# Designing a helical minibinder against NADH-quinone oxidoreductase subunit C

This site asks a binder to cover exposed aromatic and aliphatic side chains while accommodating the charged groups beside them. Burying the nonpolar surface is generally favorable, but burying a charge without a partner is costly. The target is subunit C of NADH-quinone oxidoreductase from Candidatus Fraserbacteria, or possibly one domain of it.

Target sequence: MGNAEHIQQAITRIRERYPEAIISEETIKSGQAMLVVKKEALLHVLSLAKEELRFNVLYDLTAADHLEKEPYFHVIYLLHSHEQLVKLFIKVKVDRENPLLPSATRLWPMANWFEREVYDFYGIRFEGHPNLKRILLPDEWIGYPLRKDYPLTEEPVQFKGIMADKLPSEVIPKQHE

Starting binder, 63 residues: MSIEEEFEEAAEEIIEEYEETGDPEKLNEKFSELMEKYEDGSISIRKLMFKFMRILRAILRAL

The predicted pose of the binder on its target:
């Protein structure tokens, strides 16, 4: 099996091409590699991974709010090379106060929809996205419900579990104050 | 025929094509094209989009 060799070659290629892009390397629970990259190098690293390293599949794009530890969102790109049967995870930290990342929609078509989902829940913006707007929550929704400082007592949170099939447009949005 | 039924039938056809080809890059491309076609849909369509995004993730995570 060459999976570990393919991943190490990918990491080496990234370091050779962009010597200061990788902040740290981690091995996650499943044994796959996670590379933490600088925000300013993110699109370069993603482009290299897609175009030269054969990571043709983006199968997920997730975010997490680490408010209690640091003022950053963590955004993770889950990449797969089907040709080589290996996975590679790219993490970037983005400032909570101005959460802006470049869009990956030029590289992977499904990034369009994953980025809208992350925008919907966290308010992270993706520069260059062709139509960045809410996809799960109604357009009138106030705030970003997966942020850790989102008020749990705000309406219409009480409808989420019981009225999942109902349109939020049946609820008049309330303003803060 | 409802818009929701059209979406579901198209999404199922894309998954069936993937089962024959084994091409996950094409699966993503076809699914993105479908999502774009219904991009400005009603809330019921957006719920179906979310449902199938979860199915797509499950398929691709299994690779």
């Amino acid at each position: 099996m060459g999976n570990a060799e393919h991943i190490q070659q990918a990491i080496t290629r990234i370091r050779e091409r962009y010597p200061e892009a990788i902040i740290s390397e981690e091995t996650i629970k499943s044994g796959q590699a996670m590379l933490v990259v600088k925000k300013e190098a993110l699109l370069h690293v993603l482009s290299l991974a897609k175009e030269e390293l054969r990571f043709n599949v983006l199968y997920d794009l997730t975010a997490a709010d680490h408010l209690e530890k640091e003022p950053y969102f963590h955004v993770i790109y889950l990449l797969h090379s089907h040709e080589q049967l290996v996975k590679l995870f790219i993490k970037v930290k983005v400032d909570r106060e101005n959460p802006l990342l470049p869009s990956a929609t030029r590289l992977w078509p499904m990034a369009n929809w994953f980025e809208r989902e992350v925008y919907d829940f966290y308010g992270i913006r993706f520069e260059g996205h062709p139509n960045l707007k809410r996809i799960l929550l109604p357009d009138e929704w106030i705030g970003y419900p997966l942020r850790k400082d989102y008020p749990l007592t705000e309406e219409p949170v009480q409808f989420k579990g019981i009225m999942a099939d109902k349109l939020p447009s049946e609820v008049i949005p309330k303003q803060h104050e | 025929m409802s818009i929701e039924e059209e979406f579901e039938e198209a999404a199922e056809e894309i998954i069936e094509e993937y089962e024959e080809t084994g091409d996950p890059e094409k699966l993503n491309e076809k699914f993105s094209e479908l999502m774009e076609k219904y991009e400005d849909g009603s809330i019921s369509i957006r719920k179906l989009m979310f449902k199938f995004m979860r199915i797509l993730r499950a398929i691709l995570r299994a690779l």

Every structure and every verdict on binding here comes from computation, with no experiment behind it. Each step mutates the current lead, the best design so far, and is compared with it. Target residues are labelled as such, and all others belong to the binder.

In the starting model, helix 2 runs from target H82 past target M110 to target W113. Helix 3 lies along target I135, F114 and Y59, and its R57 pairs with target D60 and E117.

## The polar rim and the acidic pair

Step 1 combines P24S, E25I and D40N, and scores below the starting design. At the start of helix 2, S24 trades proline's packing on target V57 and H82 for a hydrogen bond to the histidine, which I25 also touches. In the loop, N40 reduces a salt bridge with target K133 to a hydrogen bond. The lost charge pair may matter, though this step cannot isolate it.

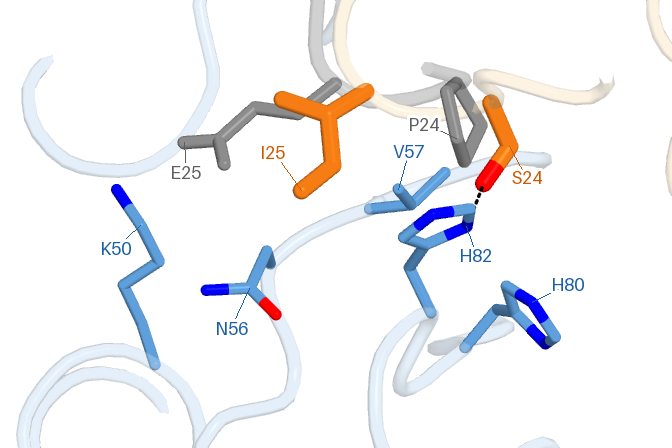
E25I and P24S near target N56, V57 and H82, with old side chains gray, new ones orange and target residues blue. Dashes in these pictures mark polar contacts in a single prediction; only those that persist from model to model count as bonds in the text.

Step 2, I43V with R57K in helix 3, is predicted to be tolerated, leaving the lead unchanged. V43 gives up a contact with target L167. K57 keeps both salt bridges and the packing on target F114, suggesting that either long, positive side chain can serve here.

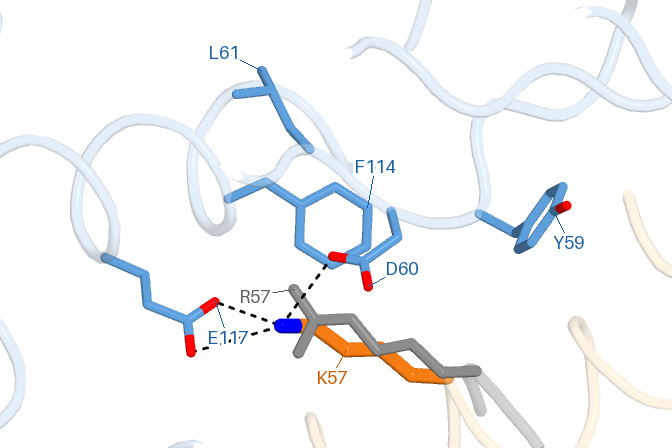
R57K beside target D60, F114 and E117.

Step 3 introduces P24N, F31V and R57Y, and ranks far lower. The binder cannot be placed with confidence, so there are no new contacts to interpret. Tyrosine cannot replace arginine's charge at target D60 and E117, a plausible cause. However, the mutations also remove the proline against target V57 and the phenylalanine against target M110.

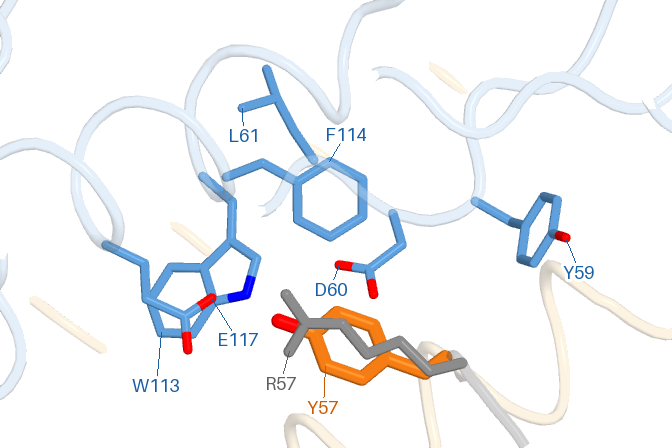
R57Y with target D60, F114 and E117.

In step 4, E36A and M53R are predicted to be severely damaging. A36 still touches target W113. R53, in helix 3, forms salt bridges with target D60 and E117 but loses methionine's packing on the tryptophan. The binder shifts, and its loop loses the bonds to target N131 and K133. A second cation may be a poor trade for nonpolar cover when R57 already serves these acids.

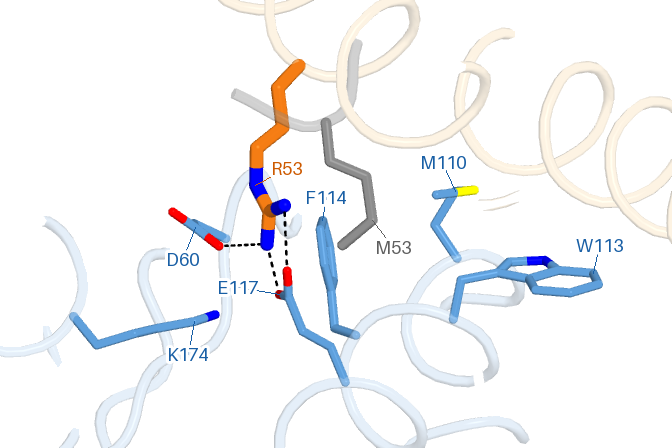
M53R among target D60, W113, F114 and E117.

## The tryptophan patch and its neighboring loop

Step 5 brings S32A, I43M and R54N, and scores above the current lead. In helix 2, A32 keeps its packing on target P109 and M110 without serine's hydrogen bonds to target W113 and the proline's backbone. M43 only grazes target L136, L137 and P138, and position 54 has no steady contact before or after. The contacts do not explain the gain. All three mutations carry forward.

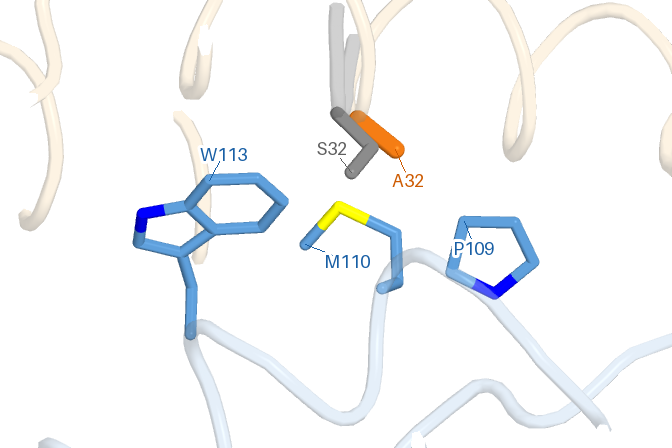
S32A facing target P109, M110 and W113.

Step 6, with A32L, E36R and D40E, is predicted to weaken binding. L32 touches the same target residues as alanine, R36 brushes target P109 and W113, and E40 retains only a faint contact with target K133 in place of the salt bridge. Nearby, N28 loses its contacts with target L58 and M110. The bulkier leucine may push helix 2 outward, although the other mutations could also contribute.

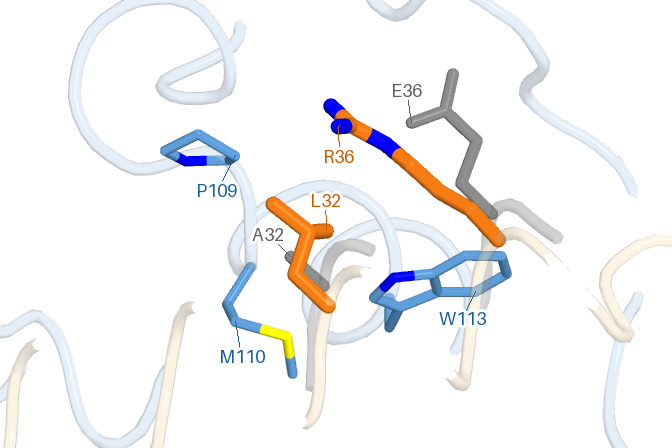
A32L and E36R near target P109, M110 and W113.

Step 7 pairs N28S with F50V and is predicted to be advantageous. S28, in helix 2, loses a hydrogen bond to the backbone of target L58 and only skims that residue and target M110. In helix 3, phenylalanine touched target E117 and L136, whereas V50 sits against target I135 and L136. A compact side chain may suit this aliphatic stretch, but neither mutation is tested alone. Both join the lead.

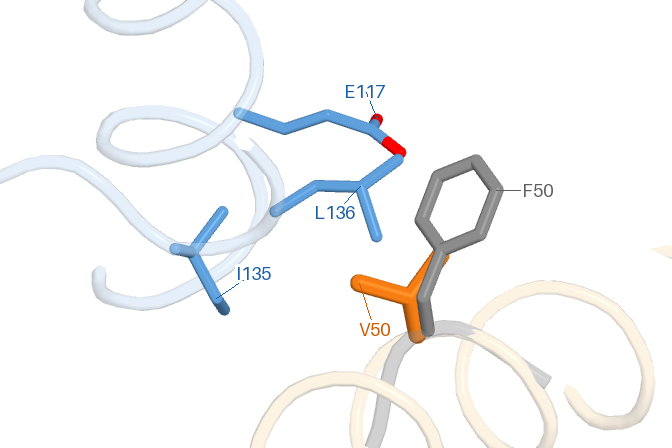
F50V beside target E117, I135 and L136.

Step 8, E39H with R46N, ranks lower. In the loop, H39 exchanges a hydrogen bond to target N131 for packing on target W113. N46, in helix 3, still touches target I135 and bonds to the target backbone, but loses the salt bridge to target D139. Removing arginine also removes a like-charge approach to target R116, which apparently does not compensate.

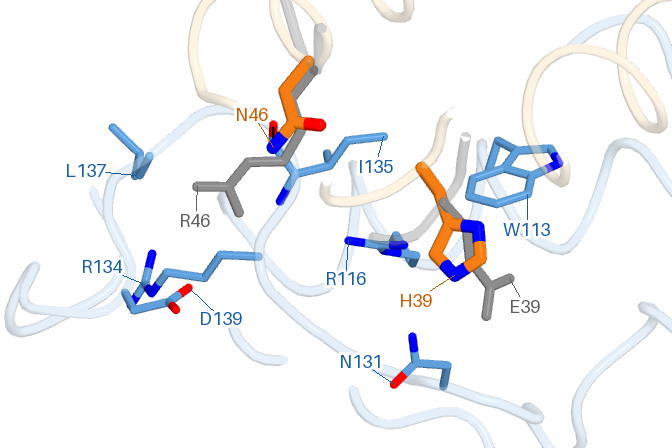
R46N and E39H near target W113, R116, N131, I135 and D139.

## The central nonpolar surface and the strand edge

With M49I and L56F, both in helix 3, step 9 scores level with the current lead. I49 packs on target W113 as methionine did. F56 extends leucine's contact with target M110 to target Y59 and F114. The ring seems to fit, but its wider reach brings no net gain in this pairing, and neither mutation is kept.

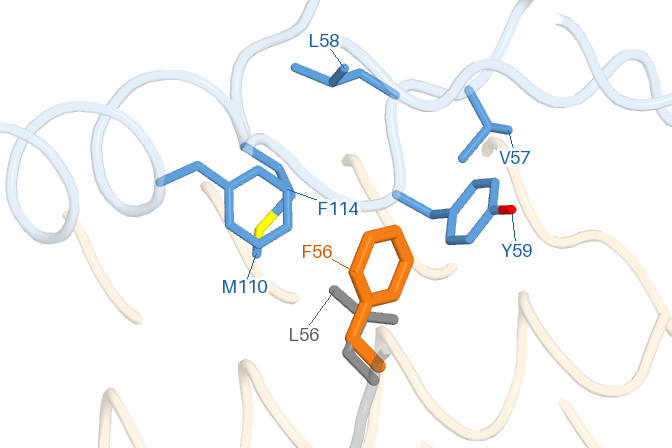
L56F among target Y59, M110 and F114.

Step 10 combines E39A, R61Q and L63F and is predicted to be damaging. A39 loses the bond to target N131, instead touching target W113 and bonding to target R116 through its own backbone. Q61 loosens the packing on target Y59. The terminal F63 still meets target H80 but loses a backbone hydrogen bond to target K87. Several weakened edge contacts may add up.

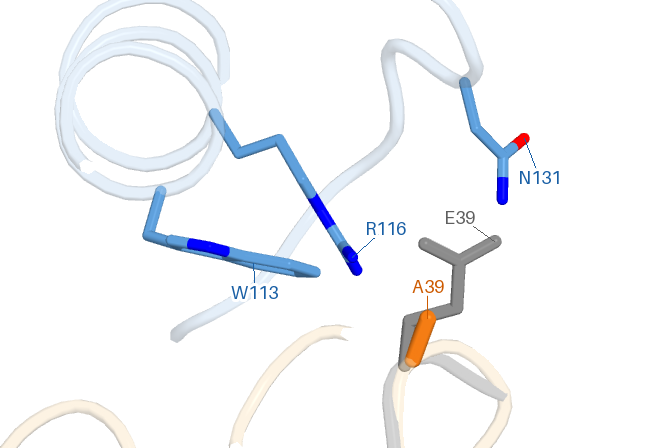
E39A near target W113, R116 and N131.

Step 11, A32I with V50I, scores below the lead. Both isoleucines keep their predecessors' partners: target P109, M110 and W113 for position 32, and target I135 and L136 for position 50. M49, however, loses contact with target W113. Added bulk may hinder close seating, in line with steps 6 and 7.

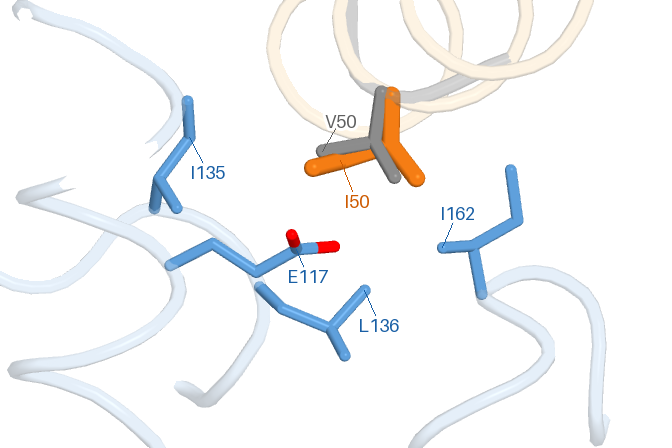
V50I beside target I135 and L136, with the old binder laid onto the new pose.

## Helix 2 and the face of helix 3

Step 12 tries E25I with L56F and leaves predicted binding essentially unchanged. I25 packs on target N56 without glutamate's hydrogen bond. F56 again reaches target Y59 and F114, while R61 loses contact with that tyrosine. The gains and losses may cancel, and the lead stays.

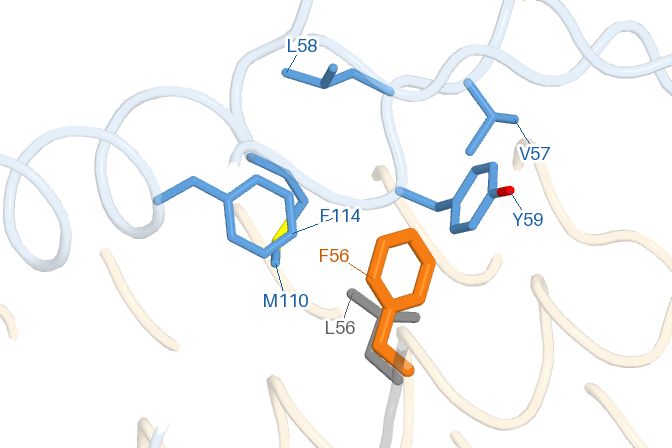
L56F against target Y59, M110 and F114.

In step 13, I14L and A32S rank alongside the current lead and are not adopted. Position 14, in helix 1, has no steady target contact with either residue. S32 restores the hydrogen bonds to target P109 and W113. Small size therefore seems more important here than polarity, and alanine cannot safely be credited with the gain in step 5.

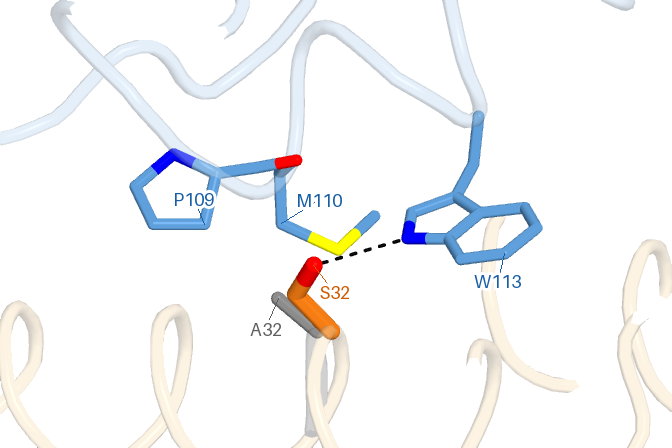
A32S next to target P109, M110 and W113.

Step 14, comprising P24S, E39D and M49I, is predicted to be neutral, so the lead holds. S24 hydrogen bonds to target H80, and I49 maintains the packing on target W113. D39 swaps target N131 for a hydrogen bond to the tryptophan and a salt bridge to target R116, while D40 loses its bridge to target K133. An acid at 39 may be useful with more than one partner.

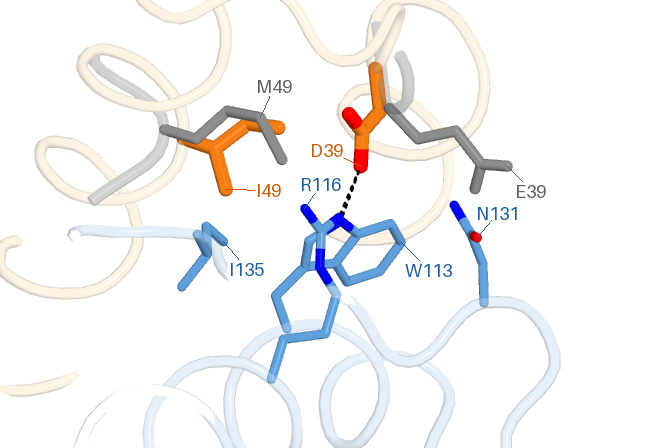
E39D and M49I around target W113, R116 and N131.

Step 15 joins P24S, E25I and L56F, with no appreciable change in rank or any change of lead. S24 bonds to target H82, I25 packs on target N56 and H82, and F56 makes the same contacts as before. The first two mutations also appeared in step 1, which casts suspicion on D40N there, although the backgrounds differ.

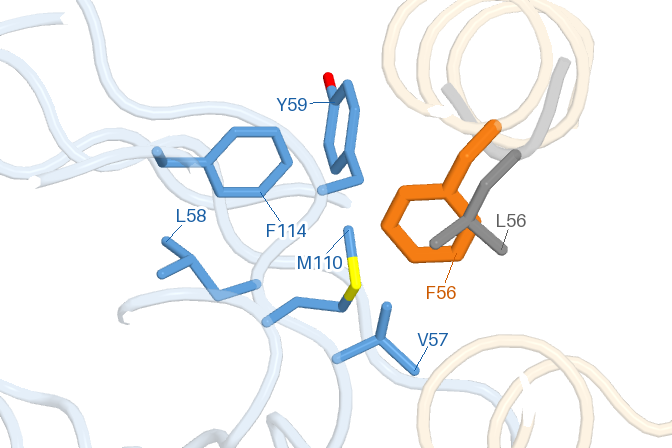
L56F with target Y59, M110 and F114 around it.

Step 16 combines M1P, E25I and L56F, which are predicted to be tolerated but are not retained. The N-terminal residue has no steady target contact in either form. I25 and F56 behave as in step 12, and D40 takes over the bond to target N131 from E39.

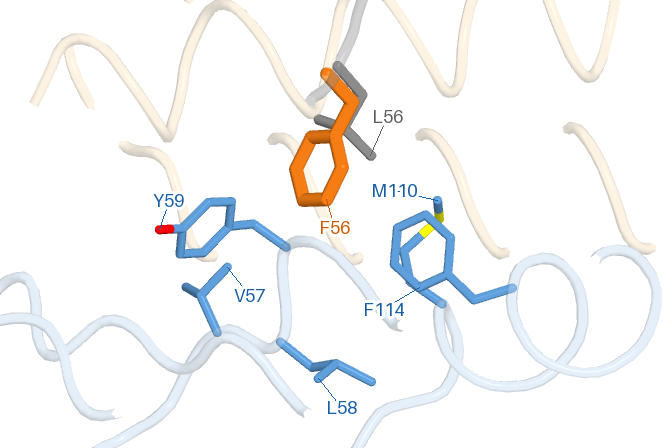
L56F near target V57, Y59, M110 and F114.

Step 17, with M35T, M49Y and L63E, is predicted to weaken binding sharply. T35, in helix 2, still touches target W113. Y49 does too, and also reaches target I135 and hydrogen bonds to target E117. E63 loses the backbone bond to target K87 and gains a hydrogen bond to target H82. The binder shifts, separating M53 from target W113 and V50 from target I135. Tyrosine may be too bulky where methionine and isoleucine fit, though its effect is not isolated.

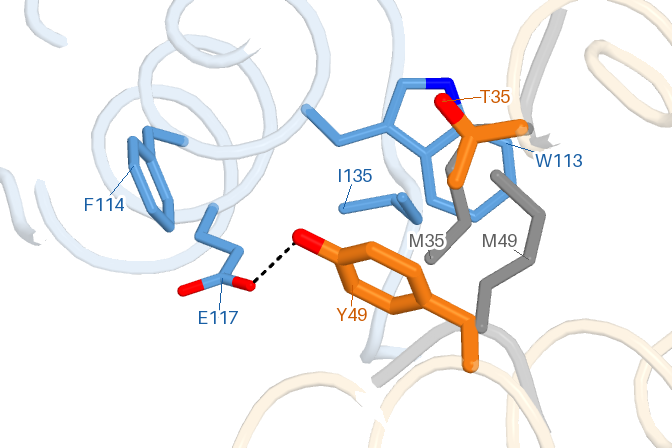
M49Y and M35T near target W113, E117 and I135.

## The whole interface

The best design comes from step 7 and carries N28S, S32A, I43M, F50V and R54N. It ranks higher than the starting binder, and its interface is predicted with confidence.

Final sequence: MSIEEEFEEAAEEIIEEYEETGDPEKLSEKFAELMEKYEDGSMSIRKLMVKFMNILRAILRAL

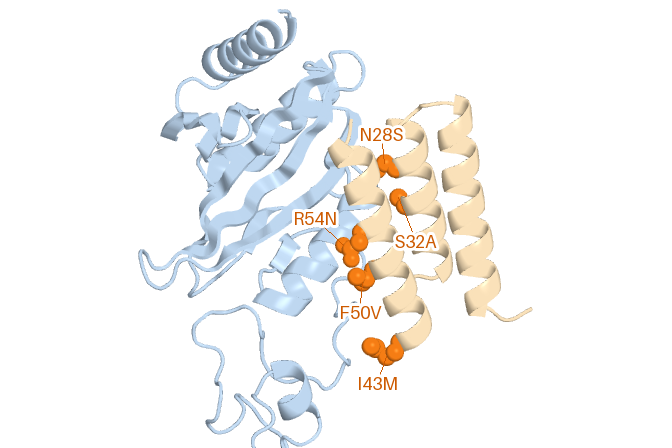
The final complex, with the target pale blue, the binder pale orange and side chains that differ from the start as orange spheres.

The predictions favor close nonpolar packing over target M110, W113 and F114, flanked by matched charges. Because every step combines mutations, the preferences at single positions are inferences. The central patch is covered by methionines at 35 and 53, methionine or isoleucine at 49, and leucine or phenylalanine at 56. Position 32 suits alanine or serine, and position 50 suits valine against target I135 and L136. L60, R61 and L63 cover the strand edge around target Y59 and H80.

The favored charges are arginine or lysine at 57 for target D60 and E117, arginine at 46 for target D139, and acids at 39 and 40 near target R116, N131 and K133. Positions 24 and 25 appear more permissive. The predictions argue against added bulk at 32 or 50, tyrosine at 49, a charge at 53 and loss of the cation at 57. New contacts appear to be of little value when they unseat the helices from the tryptophan patch.